Designing an antibody Fv against a Burkholderia TetR family domain

The binder covers a mostly helical surface, where hydrophobic side chains lie among charged ones and a loop runs along one edge. This surface belongs to the C-terminal domain of a TetR family transcriptional regulator from Burkholderia cenocepacia. All structures and binding outcomes here are computed, not measured.

Target: MKGRMVALIKRGVAQGRIDGSLKPDLVATWLLALAEGAVGRVVFEPGFKPRAHRAMLRTIIRRMLKPQ

Starting design: VH: QVQLVQSGAEMKKPGSSVKVSCKASGGSISKSVIDWVRQAPGQGLEWMGGILVIYDRTKYAEKFQGRLTITADRATNTAYMELSSLRFEDTAIYYCARSDFGQGHGHAFQYWGQGTLVTVSS VL: DIVMTQSPLSLPVTPGEPASISCRSNQSLDLFVFLDALNWYLQRPGQSPQVLIYFATNRFPGVPDRFSGSGSGTDFTLKISRVEAEDVGVYYCMQIAQLSFTFGPGTKVDIK

In silico complex, binder last:
Amino acid sequence: MKGRMVALIKRGVAQGRIDGSLKPDLVATWLLALAEGAVGRVVFEPGFKPRAHRAMLRTIIRRMLKPQ
Amino acid sequence: QVQLVQSGAEMKKPGSSVKVSCKASGGSISKSVIDWVRQAPGQGLEWMGGILVIYDRTKYAEKFQGRLTITADRATNTAYMELSSLRFEDTAIYYCARSDFGQGHGHAFQYWGQGTLVTVSS
Amino acid sequence: DIVMTQSPLSLPVTPGEPASISCRSNQSLDLFVFLDALNWYLQRPGQSPQVLIYFATNRFPGVPDRFSGSGSGTDFTLKISRVEAEDVGVYYCMQIAQLSFTFGPGTKVDIK
């Protein structure tokens, strides 16, 4: 179900781009949860435009995944 | 099991209105989004609008603003669309679709009704 | 509105062979590095659409593993590794990145 995303995360860990202490399956679960929340804001939040928040969301994800 | 059952086919004249129902079973629609999508004969799919049922919050495609109304009745677990000022070009199959959030699927239109043919002719 | 295109519009296939369908958007659908706001649907003849893929690459529960989605940004692909007779129908991509939500024009997959 999440296998492709898990594979990308494992690849990032192997390449030293993603924190190796993170569990890839759990990271994939939370990334999907964040994506669902972002898409849901289009419907649930007046005036929400995903493009306006894209840079911030990418920064948050990058910092979350960064090796310590 | 989630099922969406729509009202039957409609024959309408230009200038009139049509109201299509979408009754859900297999769970309350209260925390769902119900979207309406139409398909003209031999054509593709066109999103019309949707409703977040719990807050009665609607969104409409710009081309339907002013003549499309989407509502929901939580007591009967039924959503509705009403399209006014019908034209020949509104001849289409009208689908309702349900999206349930919380499982990481997003706005996926996970469940669809069987479709309701609306024919607009003189 | 975000304009979605698909290629080819008609795809005759031989059962047992692979098939590939392209979808393009005129604006990026990227939410995060790994996720894009794009879904794929199959509409079999005489039936309602059904979801196959969500967030560009994730199979919806119950969808056979012969279906796979790939791509990011503006370019997306749906692949069927070995086409079966039941795979006949029209395949649509749809963006859910912003309102109004828009579908691609569809790719009709049919048996040669």

Binder residues are marked HC (heavy chain) or LC (light chain), and all others are the target's. Numbering is sequential along each chain. Each trial is compared with the reference, the best design so far.

1. Imagine the starting design with LC L31Y and LC Y54S. How would its predicted affinity compare? Result: lower than the reference. LC Leu31 rests against Ala35 and Val39, while framework residue LC Tyr54 only grazes Met1 and Leu32. The variant has no reliable modelled pose, so crowding by the new tyrosine is only a guess.

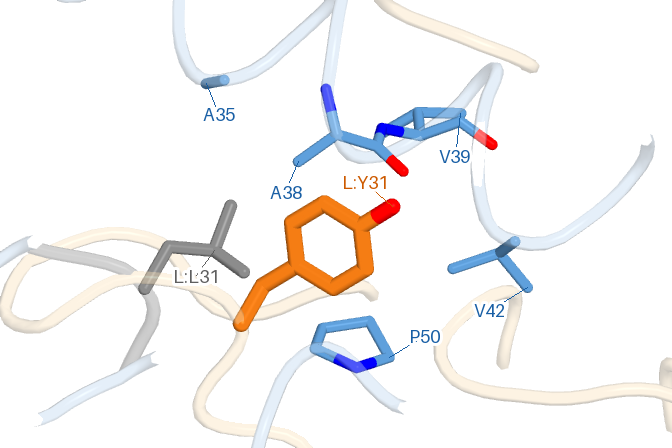
LC L31Y near target Ala35, Ala38 and Val39, with the old side chain gray, the new one orange and target residues blue. Dashes in these pictures mark polar contacts in a single prediction; some don't hold up in repeat predictions, and the text doesn't count them.

2. True or false: HC G106K with LC F32W strengthens predicted binding? Result: false; it gets far weaker. In the reference, the HC Gly106 backbone hydrogen-bonds to Glu36, and LC Phe32 lies against Leu34, Ala35 and Ile61. Both replacements are larger and may not fit, but the variant cannot be placed with confidence.

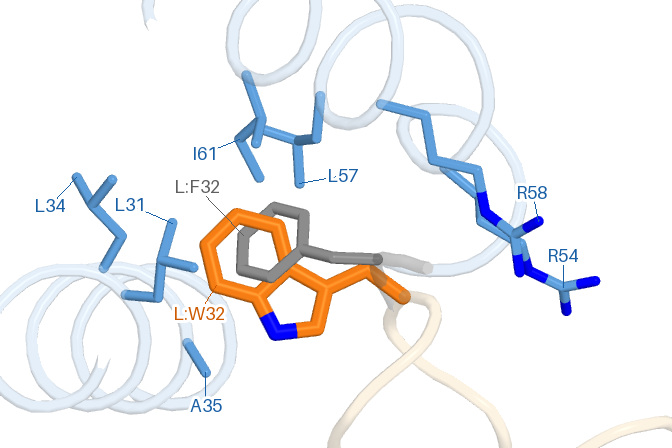
LC F32W near target Leu34, Ala35 and Ile61.

3. Could you say whether HC G104H with LC L99I is likely to hurt the interaction? Result: yes, it is predicted to hurt. HC Gly104 also offers its backbone to Glu36, and LC Leu99 touches Val42. Glycine allows loop shapes that other residues resist, which may matter here, though no dependable pose shows it.

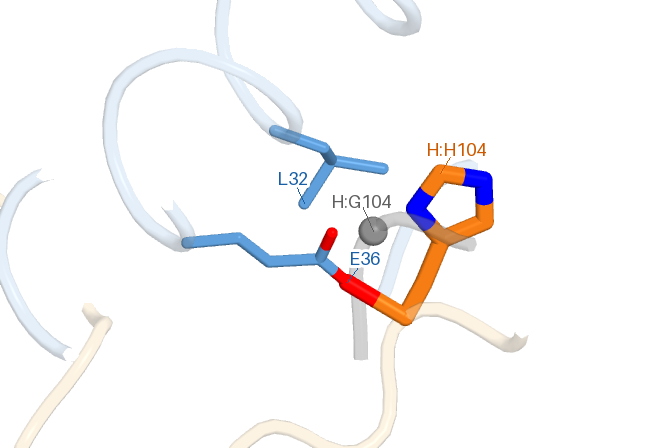
HC G104H near target Leu32 and Glu36.

4. Assume HC Q103R and HC H105R are introduced. Is binding predicted to drop? Result: yes, it drops. HC Gln103 barely reaches Glu36, while HC His105 bonds to it through the backbone. Arginines beside a glutamate look attractive, but the variant's placement is uncertain and the contacts leave the loss unexplained.

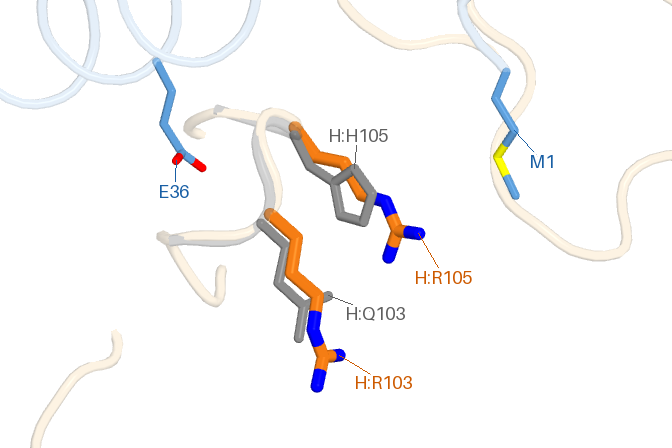
HC Q103R and HC H105R near target Met1 and Glu36.

5. Does LC D30N raise, lower or preserve predicted binding? Result: it lowers it. LC Asp30 makes a salt bridge with Arg58 and a backbone hydrogen bond to Arg54. No trustworthy pose emerges, but asparagine keeps the size and removes the charge, so this lone substitution suggests that the negative charge matters.

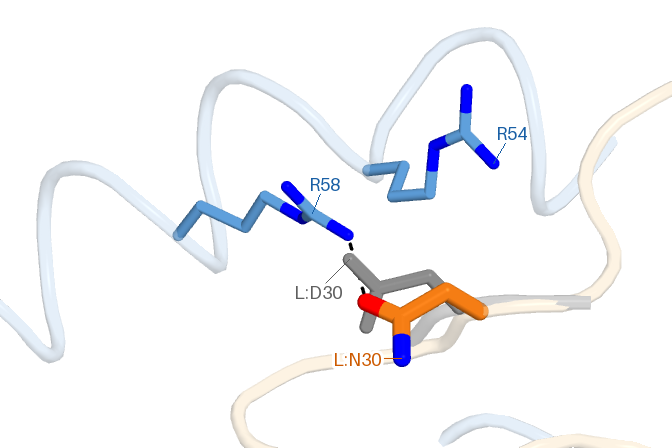
LC D30N near target Arg54 and Arg58.

6. Imagine a version differing only by HC H107Y and LC L35F. How would its predicted affinity compare? Result: higher, making it the new reference. HC Tyr107 settles against Val43, which the histidine only brushed. LC Phe35 keeps the leucine's partners, Met5, Leu31, Leu32 and Ala35, and may fill that hydrophobic patch more fully. Either substitution could be responsible.

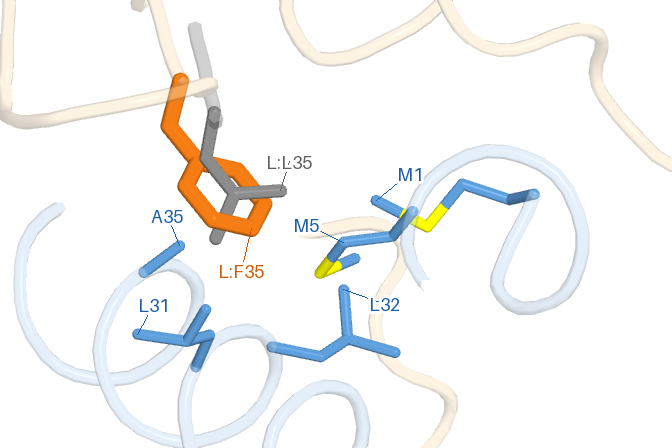
LC L35F among target Met1, Met5, Leu31, Leu32 and Ala35.

7. True or false: HC Y55E strengthens predicted binding? Result: true, and it is carried forward. The tyrosine has no steady partner, whereas HC Glu55 forms a salt bridge with Arg41. HC Val33, HC Arg57 and HC Lys59 also come to lie against Phe44, while a few contacts elsewhere lapse. This substitution stands alone, and the new charge pair is the likeliest reason for the gain.

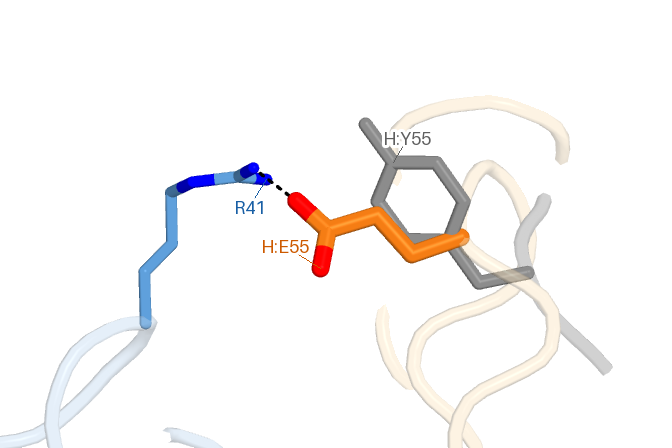
HC Y55E beside target Arg41.

8. Are HC L52M, HC H105Y and LC F34P together likely to hurt the interaction? Result: no, they are predicted to help, and all enter the reference. HC Met52 adds Arg41 to the leucine's contact with Phe44, and HC Tyr105 keeps the backbone bond to Glu36. LC Pro34 retains Met5 and Leu8 but gives up Ile9 and Leu31. Proline may compensate by stiffening the loop, though no substitution can be credited alone.

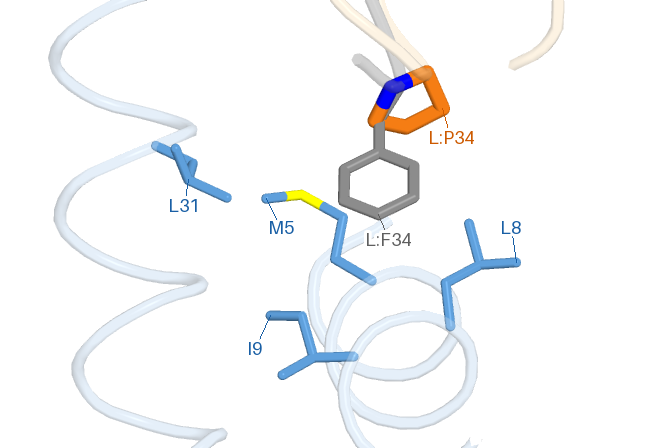
LC F34P near target Met5, Leu8, Ile9 and Leu31.

9. Assume HC M52L and LC A37Y are introduced. Is binding predicted to drop? Result: yes, so the reference stays. HC Leu52 keeps Phe44 but loses Arg41. LC Tyr37 presses on Val39, which the alanine hardly reached, and hydrogen-bonds to the Ala35 backbone. Meanwhile LC Leu31 loses Val39 and LC Asp30 loses its backbone bond to Arg58, so the new ring may be displacing its neighbours.

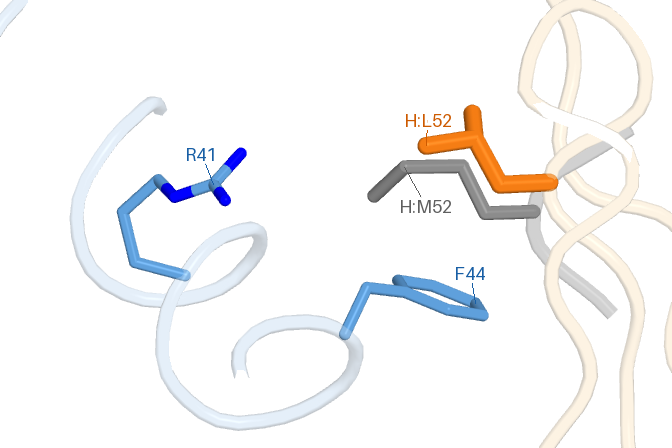
HC M52L near target Arg41 and Phe44.

10. Do LC A37V, LC Y54M and LC I96L together raise, lower or preserve predicted binding? Result: they lower it. LC Val37 gains contact with Val39, but LC Leu96 holds it more loosely than the isoleucine did, and LC Met54 loses the tyrosine's faint touch on Met1. As in trial 9, enlarging LC Ala37 coincides with LC Leu31 leaving Val39, which suggests competition for space.

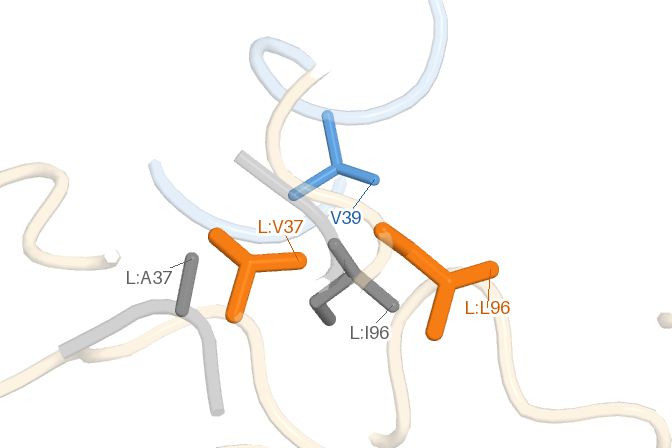
LC I96L and LC A37V around target Val39.

11. Imagine the reference with HC M52L and HC Y107H. How would its predicted affinity compare? Result: higher, and this becomes the reference. Both substitutions restore starting residues. HC Leu52 now reaches Arg41 and Phe44, as the methionine did. HC His107 gives up the tyrosine's contact with Phe44, stays against Val39 and adds a hydrogen bond to its backbone. Nearby, HC Arg57 and HC Lys59 engage Glu45, so better polar pairing may explain the gain. Since M52L appears in both a loss and a gain, its own effect is unclear.

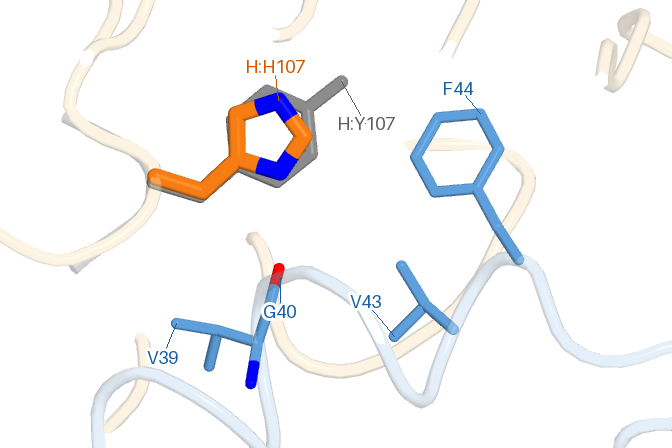
HC Y107H near target Val39, Gly40, Val43 and Phe44.

12. True or false: HC G102K with HC G106M strengthens predicted binding? Result: false; it gets far weaker. Both glycines bond to Glu36 through their backbones, and both replacements lose that bond. HC Lys102 scarcely touches Glu36, while HC Met106 leans on Glu36 and Gly40. That packing seems a poor exchange for the hydrogen bonds.

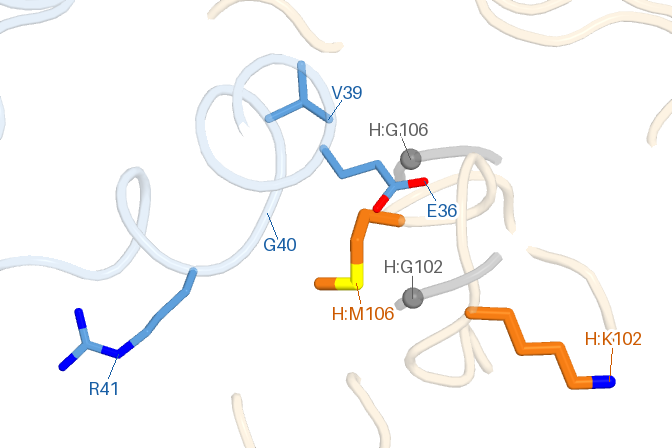
HC G102K and HC G106M near target Glu36, Val39, Gly40 and Arg41.

13. Could you say whether HC G102R with LC F101Y is likely to hurt the interaction? Result: yes, it is predicted to hurt. HC Arg102 keeps the glycine's backbone bond to Glu36, and LC Tyr101 skims Val39 and Val43 just as the phenylalanine did. LC Ser28 loses a backbone bond to Arg54, but the contacts offer no clear explanation.

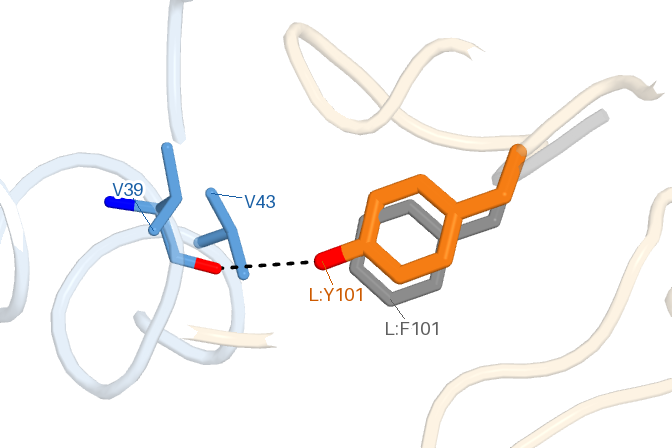
LC F101Y near target Val39 and Val43.

14. Assume HC L52V, HC K59S and LC F35L are introduced. Is binding predicted to drop? Result: yes, sharply. HC Val52 keeps Phe44 but trades Arg41 for Val43. HC Ser59 loses the lysine's hold on Phe44 and the Glu45 backbone, and LC Leu35 no longer reaches Met1. The salt bridge from HC Glu55 to Arg41 also disappears. Smaller side chains probably loosen both ends of the interface, though their shares cannot be separated.

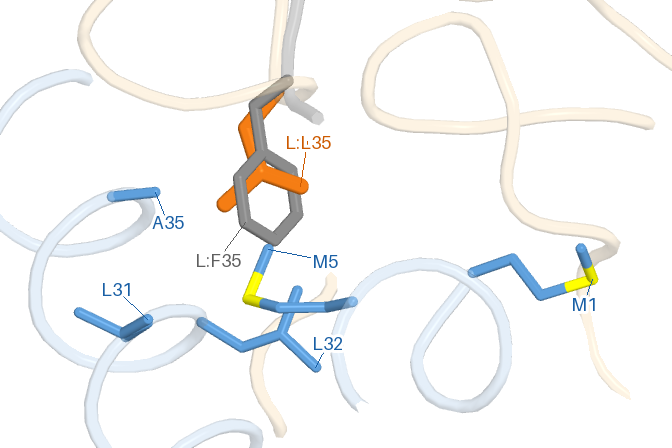
LC F35L among target Met1, Met5, Leu31, Leu32 and Ala35.

15. Do HC G104P and LC F32V together raise, lower or preserve predicted binding? Result: they lower it greatly, and no credible pose is found. Proline lacks the backbone NH that HC Gly104 can offer Glu36. Valine is probably too short to replace LC Phe32 against Leu31, Leu34, Ala35, Leu57 and Ile61. Either could account for the loss.

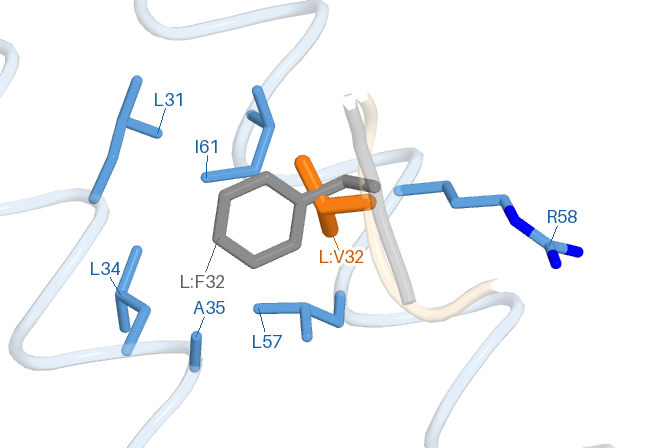
LC F32V near target Leu31, Leu34, Ala35, Leu57 and Ile61.

The best design overall comes from trial 11. It differs from the start by HC Y55E, HC H105Y, LC F34P and LC L35F, and is predicted to bind far better, with a confidently modelled interface.

Final design: VH: QVQLVQSGAEMKKPGSSVKVSCKASGGSISKSVIDWVRQAPGQGLEWMGGILVIEDRTKYAEKFQGRLTITADRATNTAYMELSSLRFEDTAIYYCARSDFGQGYGHAFQYWGQGTLVTVSS VL: DIVMTQSPLSLPVTPGEPASISCRSNQSLDLFVPFDALNWYLQRPGQSPQVLIYFATNRFPGVPDRFSGSGSGTDFTLKISRVEAEDVGVYYCMQIAQLSFTFGPGTKVDIK

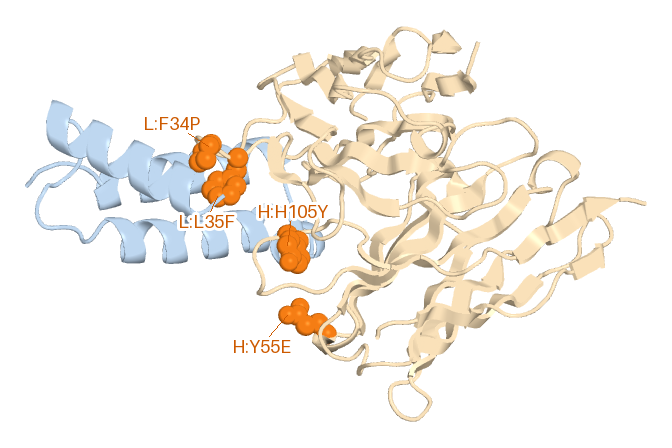
The final complex, with the target pale blue, the binder pale orange and side chains that differ from the start as orange spheres.

For this target, the predictions favor acidic side chains facing its arginines: HC Glu55 at Arg41 and LC Asp30 at Arg58, the positions with the most direct evidence. At Glu36 they favor backbone hydrogen bonds, from HC Gly102, HC Gly104, HC Tyr105 and HC Gly106. The hydrophobic helical face suits LC Phe32 and LC Phe35, with LC Pro34 at its edge. Val39 is served by LC Leu31, LC Ile96 and HC His107, while HC Leu52, HC Arg57 and HC Lys59 gather around Phe44.

The predictions argue against neutralizing LC Asp30. More tentatively, because these substitutions come in combinations, they disfavor replacing those glycines, adding basic side chains near Glu36, resizing LC Phe32, enlarging LC Ala37 and shortening the side chains around Phe44.